# Reshaping a nanobody against an Actinopolyspora lipoyl-binding domain

The surface this nanobody covers is a patchwork of strands and loops on a lipoyl-binding domain-containing protein from Actinopolyspora. Exposed aromatic rings lie beside a polar stretch of glutamines and an arginine, with charged residues around the edges.

Target sequence: MTELLYCAEHPDRAPGNTRAVLVRWLATEGSLVRAGQPLAEVRRGRRHEHVRALATGTLHQQVRVGEPLFPGFPVGLIE

Starting nanobody: QVQLAESGGGLVQAGGSLRLSCAASGRTSSILIVGWFRQAPGKERDFVAGISLISGTLYYADSVKGRFTITRDNYKNTLYLQMDSLKPEDTAVYYCKGYLRGGGSGVPDNVWGQGTLVTVSS

Folding the sequences together gives this model.
Amino acid sequence: MTELLYCAEHPDRAPGNTRAVLVRWLATEGSLVRAGQPLAEVRRGRRHEHVRALATGTLHQQVRVGEPLFPGFPVGLIE
Amino acid sequence: QVQLAESGGGLVQAGGSLRLSCAASGRTSSILIVGWFRQAPGKERDFVAGISLISGTLYYADSVKGRFTITRDNYKNTLYLQMDSLKPEDTAVYYCKGYLRGGGSGVPDNVWGQGTLVTVSS
């Protein structure tokens, strides 16, 4: 079991007021995903970032499109 | 259907303790992760603490580490947030959120509780 965490690609110390938001999932709920595969597109201010799989397995999505992401808390699971 | 109900909020002096409960009902076996969030007056909802019910991994926001502890009672389908060494800045409405296994719909499913107010006076 591997949790998917959002980590900002450019951790500018200024963006404490800029919340990351899920733009879309690139892999569907319940699909098989592979390590390194981009799974979700995230927007933080003007930045577009990706969440990538850390393991191969079945994706369980845990954030809906338009919802905020919280660094250090999972956005999904890979089983 | 899954329903979450928070309880245990109240008024407490700084340095005091409270224990919040998040009771789950319905199809509770579908819950994969539970998180606690809080919303202070005039602010956006923010992460506090959470647990993966699959791996047992615990997550804490830096502002609460060492003061807040998650425990669970699988017999009662209830998650607890023990809050010690409370500070006035912990004043907020506290919510639990359940992150559910997606059904046959292919989309993520999640559910919020109604919230419980915690007020910490100096």
């Amino acid at each position: 079991m591997t949790e998917l965490l959002y980590c900002a690609e450019h951790p500018d110390r200024a963006p404490g007021n800029t919340r990351a938001v899920l733009v879309r999932w690139l892999a569907t709920e319940g699909s098989l995903v592979r390590a390194g595969q981009p799974l979700a597109e995230v927007r933080r201010g003007r930045r577009h970032e990706h969440v990538r799989a850390l393991a191969t397995g079945t994706l369980h999505q845990q954030v809906r499109v338009g919802e905020p992401l919280f660094p250090g808390f999972p956005v999904g699971l890979i089983e | 259907q899954v329903q979450l109900a928070e309880s245990g909020g109240g008024l407490v002096q700084a340095g005091g303790s409270l224990r919040l409960s998040c009771a789950a009902s319905g199809r509770t076996s579908s819950i994969l992760i539970v998180g606690w969030f809080r919303q202070a007056p005039g602010k956006e909802r923010d992460f506090v603490a959470g647990i993966s019910l699959i791996s047992g991994t615990l997550y804490y926001a830096d502002s609460v580490k060492g003061r807040f502890t998650i425990t669970r009672d699988n017999y009662k389908n209830t998650l607890y947030l023990q809050m010690d060494s409370l500070k006035p800045e912990d004043t907020a409405v506290y919510y639990c959120k359940g992150y559910l296994r997606g059904g046959g719909s292919g989309v993520p499913d999640n559910v919020w509780g109604q919230g419980t107010l915690v007020t910490v006076s100096s």

Residues are numbered sequentially along each chain, without an antibody numbering scheme. The structures are computed, and every effect on binding is a model's judgment of the interface rather than a measurement.

In the starting model, the binder's CDR1 and CDR2 loops lie over the target's M1, E3, F73, P74 and L77, while CDR3 follows the target's H60 to R64. The binder's framework meets the target's R19, F70 and F73. Each variant is built on the best design so far and compared with it.

## 1. Positions 34, 54 and 99

With V to W at position 34, I to R at 54 and Y to Q at 99, predicted binding goes down. The binder's V34 only grazed the target's F73, I54 rested on M1, and Y99 lay against Q62 and F73. Adding bulk and charge while removing a ring could disturb this largely greasy patch, but the variant has no reliable pose to confirm that.

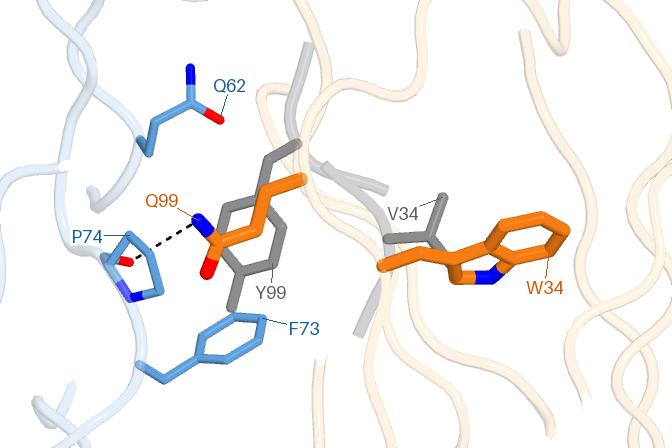
Y to Q at 99 and V to W at 34 near the target's Q62, F73 and P74, with old side chains gray, new ones orange and target residues blue. Throughout, dashed lines are the polar contacts of just the one model drawn; the description keeps to bonds found in a majority of the models.

## 2. Positions 50, 106 and 110

Modelling G to L at position 50, G to S at 106 and N to W at 110 suggests much poorer binding. Both glycines skimmed the target, G50 at F73 and G106 at E29 and Q61, while N110 made a backbone hydrogen bond with the target's R64. Every replacement is larger, so crowding is plausible, though the new placement is uncertain.

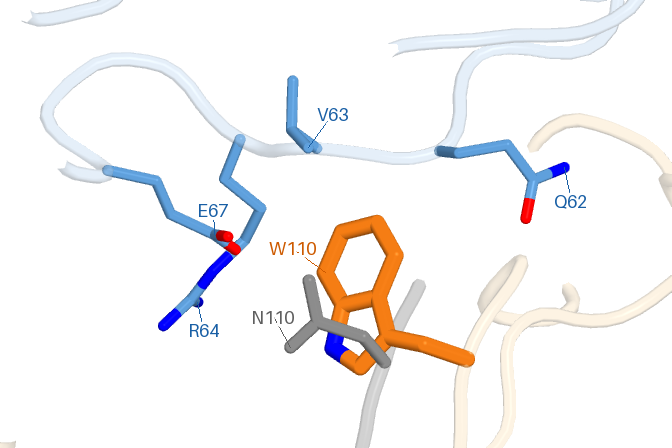
N to W at 110 beside the target's Q62, R64 and E67.

## 3. Positions 32, 59 and 99

Changing L to D at position 32 and Y to R at both 59 and 99 weakens the predicted association. The binder's L32 sat against the target's H60 and L77, and both tyrosines touched F73. The model cannot place this variant with confidence, but charges probably make poor substitutes against such oily surfaces.

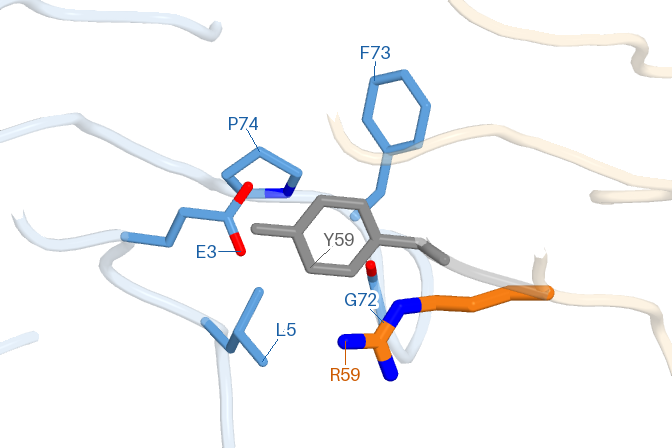
Y to R at 59 near the target's E3, F73 and P74.

## 4. Positions 50, 52 and 109

Together, G to F at position 50, S to D at 52 and D to S at 109 are expected to weaken the interaction. The original residues brushed the target's F73, E3 and R64, respectively. No dependable pose emerges, although the charges look unhelpful: an acid arrives near E3 and another leaves the neighborhood of R64.

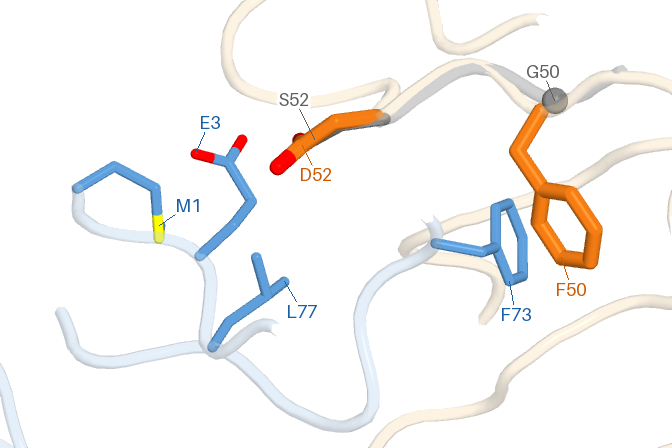
G to F at 50 and S to D at 52, laid onto the earlier design's pose near the target's E3 and F73.

## 5. Positions 108 and 110

Carrying P to K at position 108 and N to Y at 110, the binder forms a weaker predicted interaction. Its P108 nestled along the target's Q61 to R64, with N110 also holding R64. Lysine gives up proline's rigidity and brings positive charge toward an arginine. That may hurt, but the new contacts are unresolved.

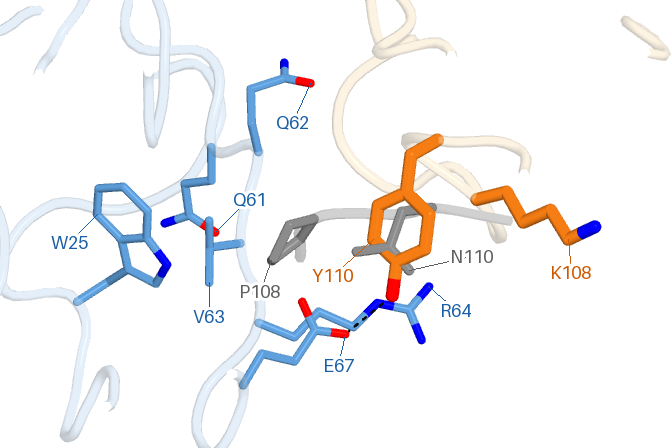
P to K at 108 and N to Y at 110 along the target's Q61 to R64.

## 6. Positions 32, 59 and 109

With L to D at position 32, Y to N at 59 and D to N at 109, predicted binding falls sharply. The mutations remove the leucine beside the target's L77, the ring against F73 and P74, and the charge near R64. Lost hydrophobic contact is a reasonable guess, with no trustworthy pose to check it against.

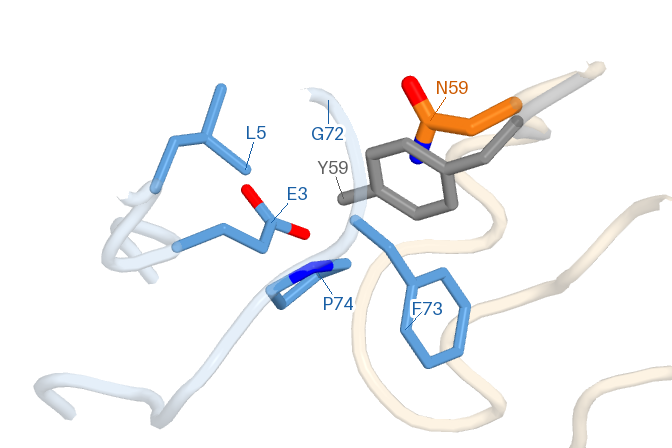
Y to N at 59, laid onto the earlier design's pose near the target's E3, F73 and P74.

## 7. Positions 50, 99 and 108

Modelling G to I at position 50, Y to N at 99 and P to T at 108 points to far poorer binding. The surroundings of the target's F73 change on two sides, and Q61 to R64 loses its proline partner. The geometry is too uncertain to single out a cause, though every larger residue tried at binder position 50 has come with a predicted loss.

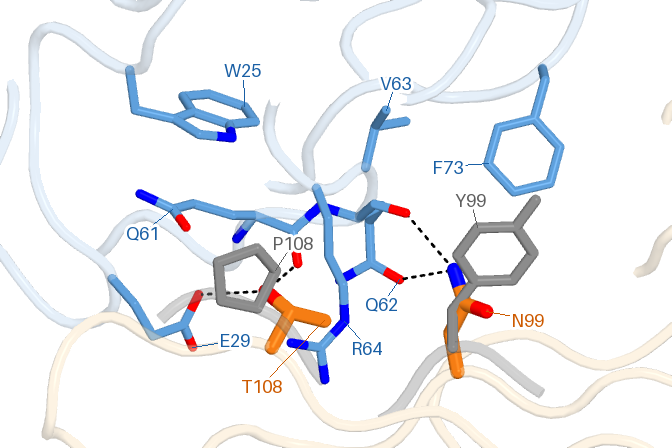
P to T at 108 and Y to N at 99 near the target's Q61 to R64 and F73.

## 8. Positions 54, 102 and 110

Changing I to Y at position 54, G to K at 102 and N to L at 110 leaves the predicted association about the same. The binder shifts: Y54 lies along the target's H60 to Q62 and L77, away from M1, and hydrogen bonds to Q61's backbone. L110 rests on the target's E67.

Meanwhile, the backbone bonds from position 102 to the target's E29 and from 110 to R64 disappear, and the binder's L32 loses H60 and L77. Gains and losses seem to cancel, so the starting design stays the best so far.

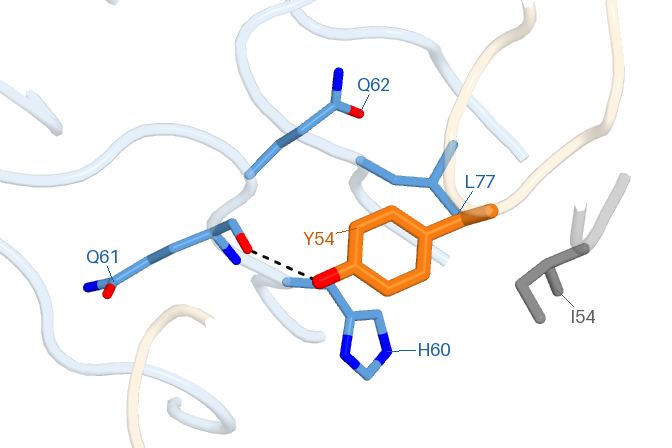
I to Y at 54 beside the target's H60, Q61, Q62 and L77, with the old binder laid onto the new pose.

## 9. Positions 32 and 102

The pairing of L to F at position 32 with G to S at 102 weakens the modelled interaction. Phenylalanine is still hydrophobic but may fit less well against the target's H60 and L77. Serine could also restrict the backbone that bonded to E29. Without a credible pose, both ideas remain open.

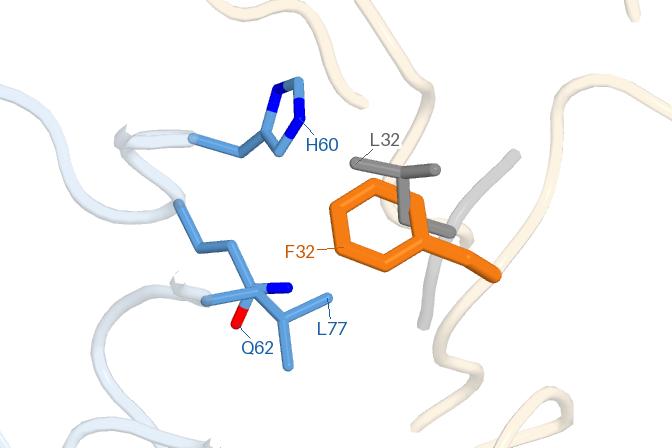
L to F at 32 beside the target's H60, Q62 and L77.

## 10. Positions 103 and 110

Carrying G to S at position 103 and N to Q at 110, the binder forms a stronger predicted interaction. Position 103 has no consistent target contact before or after. In place of N110's backbone bond with the target's R64, Q110 leans against that arginine and hydrogen bonds to E67 and the backbone of Q62.

Glutamine's extra carbon plausibly gives the amide the reach it needs, although the mutations are not tested separately. This becomes the best design so far.

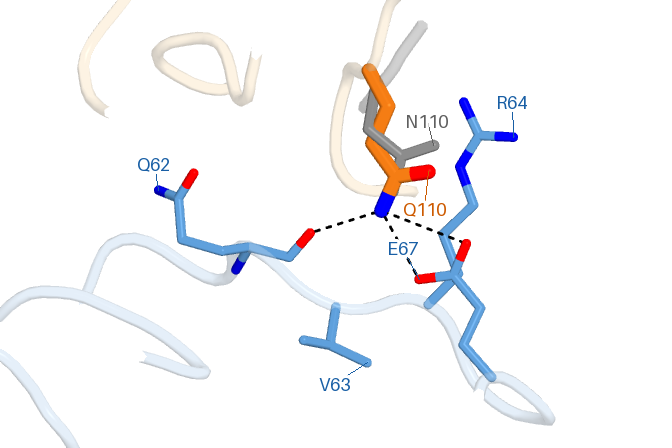
N to Q at 110 among the target's Q62, R64 and E67.

## 11. Positions 32, 54 and 101

With L to Y at position 32, I to E at 54 and R to N at 101, predicted binding drops steeply. The binder's L32 and I54 covered the target's L77 and M1, while R101 hydrogen bonded to H60 and formed a salt bridge with E79. Asparagine cannot keep that bridge, and glutamate is an unlikely partner for methionine, but the new pose is too doubtful to assign blame.

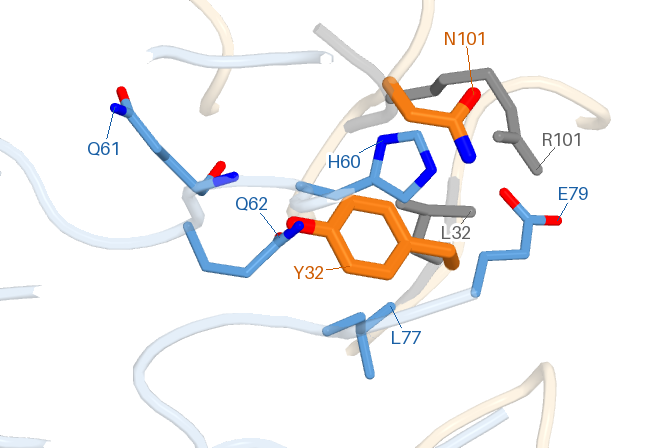
L to Y at 32 and R to N at 101, laid onto the earlier design's pose near the target's H60, L77 and E79.

## 12. Positions 99, 106 and 107

Modelling Y to N at position 99, G to L at 106 and V to G at 107 suggests better binding. N99 trades the ring's contact with the target's Q62 and F73 for hydrogen bonds to Q62, including its backbone. Where glycine only grazed Q61, L106 sits against the target's V65 and pairs with it backbone to backbone. G107 gives up valine's contact with R64 and makes a backbone bond with Q61.

Elsewhere, the binder's T57 and Y59 take over hydrogen bonding to the target's E3 from S52 and S55, and L32 loses L77. CDR3 appears to match the polar stretch more closely, and all three mutations carry forward. N99 also featured in variant 7, so its company evidently matters.

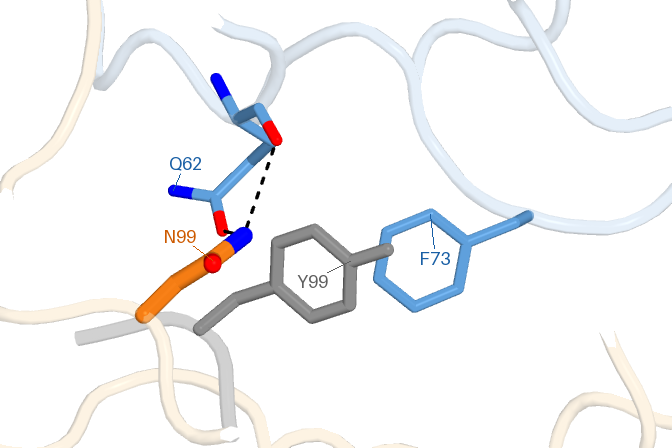
Y to N at 99 beside the target's Q62 and F73.

## 13. Positions 35, 52 and 55

Changing G to A at position 35, S to N at 52 and S to H at 55 strengthens the predicted association. A35 reaches the target's F73, where glycine had no lasting contact. N52 now lightly brushes M1, E3 and L77, and H55 rests on M1 as serine did. The binder's L32 also regains L77.

These modest additions may fill gaps around the hydrophobic patch, though none can be credited alone. This is now the best design so far.

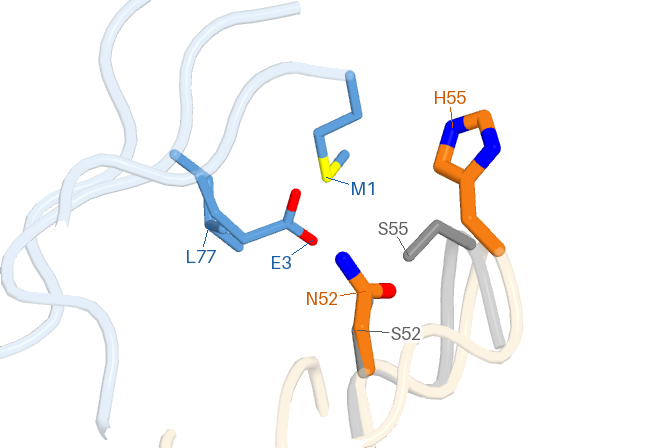
S to H at 55 and S to N at 52 near the target's M1, E3 and L77.

## 14. Positions 103, 106 and 110

Together, S to D at position 103, L to F at 106 and Q to N at 110 greatly weaken the modelled interaction. F106 keeps leucine's contacts with the target's V65, but the shorter N110 loses hold of R64. D103 grazes the target's E29, as serine did, and may be repelled by it. These small contact changes do not fully explain so large a drop.

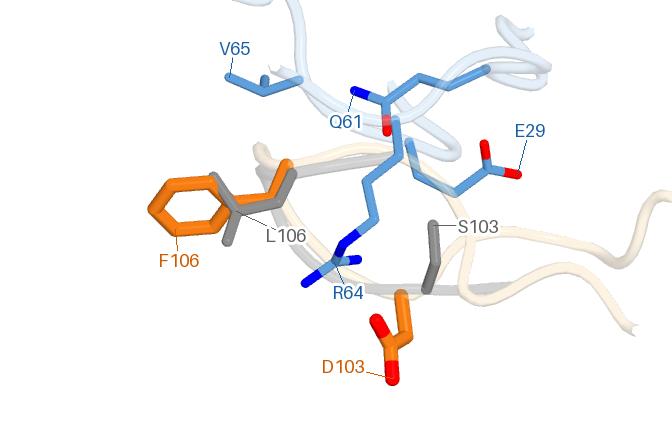
L to F at 106 and S to D at 103 near the target's E29, R64 and V65.

## 15. Positions 106, 108 and 110

Carrying L to G at position 106, P to G at 108 and Q to N at 110, the binder forms a far weaker predicted interaction. The pairing with the target's V65 disappears, as do the proline's close fit along Q61 to R64 and its backbone bond with R64. All three new residues merely skim the surface, and the binder's F47 loses the target's G72. A smaller, floppier CDR3 probably cannot maintain its grip.

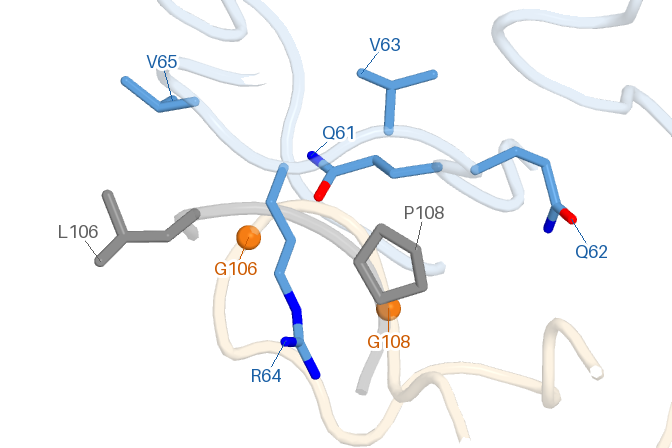
P to G at 108 and L to G at 106 along the target's Q61 to V65.

## 16. Positions 33 and 99

With I to L at position 33 and N to K at 99, predicted binding goes down. L33 keeps the target's Q62 and L77 but exchanges F73 for P74. K99 replaces asparagine's hydrogen bonds to Q62 with a salt bridge to E29, a bond to Q61's backbone and contact along H60 to Q62.

However, the binder shifts, and its R45, F47 and T57 lose their contacts with the target's R19, G72 and E3. Those losses may outweigh the new salt bridge.

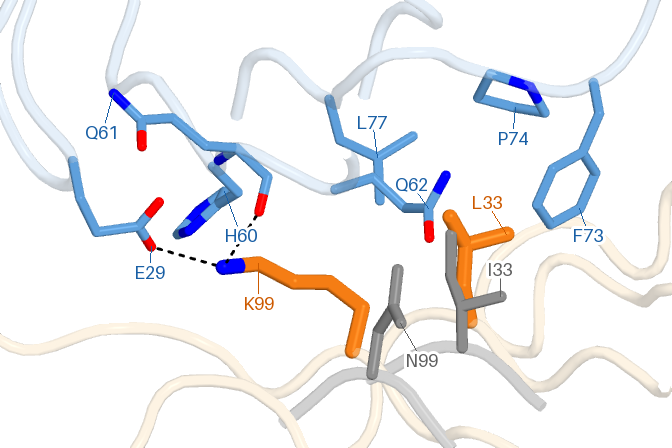
I to L at 33 and N to K at 99 near the target's E29, Q62, F73 and L77.

## What the predictions favor

The best design overall is variant 13, which includes the mutations from variants 10 and 12. It has a confidently modelled interface and is predicted to bind far better than the starting nanobody.

Final nanobody: QVQLAESGGGLVQAGGSLRLSCAASGRTSSILIVAWFRQAPGKERDFVAGINLIHGTLYYADSVKGRFTITRDNYKNTLYLQMDSLKPEDTAVYYCKGNLRGSGSLGPDQVWGQGTLVTVSS

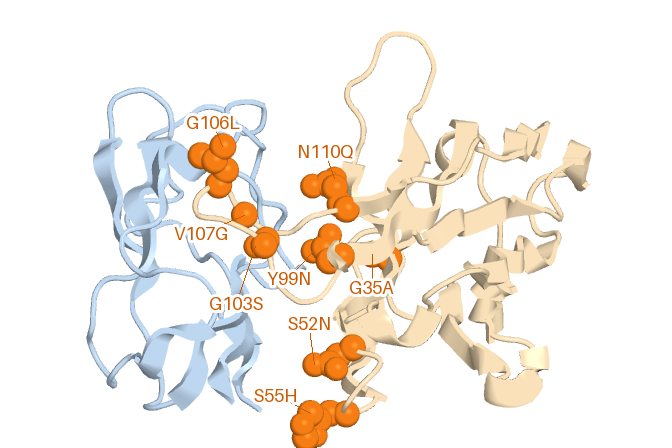
The final complex, with the target pale blue, the binder pale orange and side chains that differ from the start shown as orange spheres.

The predictions favor snug hydrophobic cover for the target's F70, F73, P74 and L77, supplied by the binder's L32, I33, A35, F37, F47 and Y59. At the edges, the binder's T57 and Y59 offer hydroxyls to the target's E3, and H55 covers M1. The acidic framework residues E44 and D46 pair with the target's R19, although they were never varied.

Along the target's Q61 to V65, the models favor a CDR3 that combines hydrogen bonding with close fit. That means a short amide at 99, leucine at 106, glycine at 107, a rigid proline at 108 and the longer amide of glutamine at 110.

They disfavor variants that put charged or aromatic residues at 32, add bulk at 50, remove the ring at 59, replace P108 or shorten Q110. Because every mutation came with others, these preferences are best read as combinations: keep the hydrophobic patch covered and fit the polar stretch without giving up contacts elsewhere.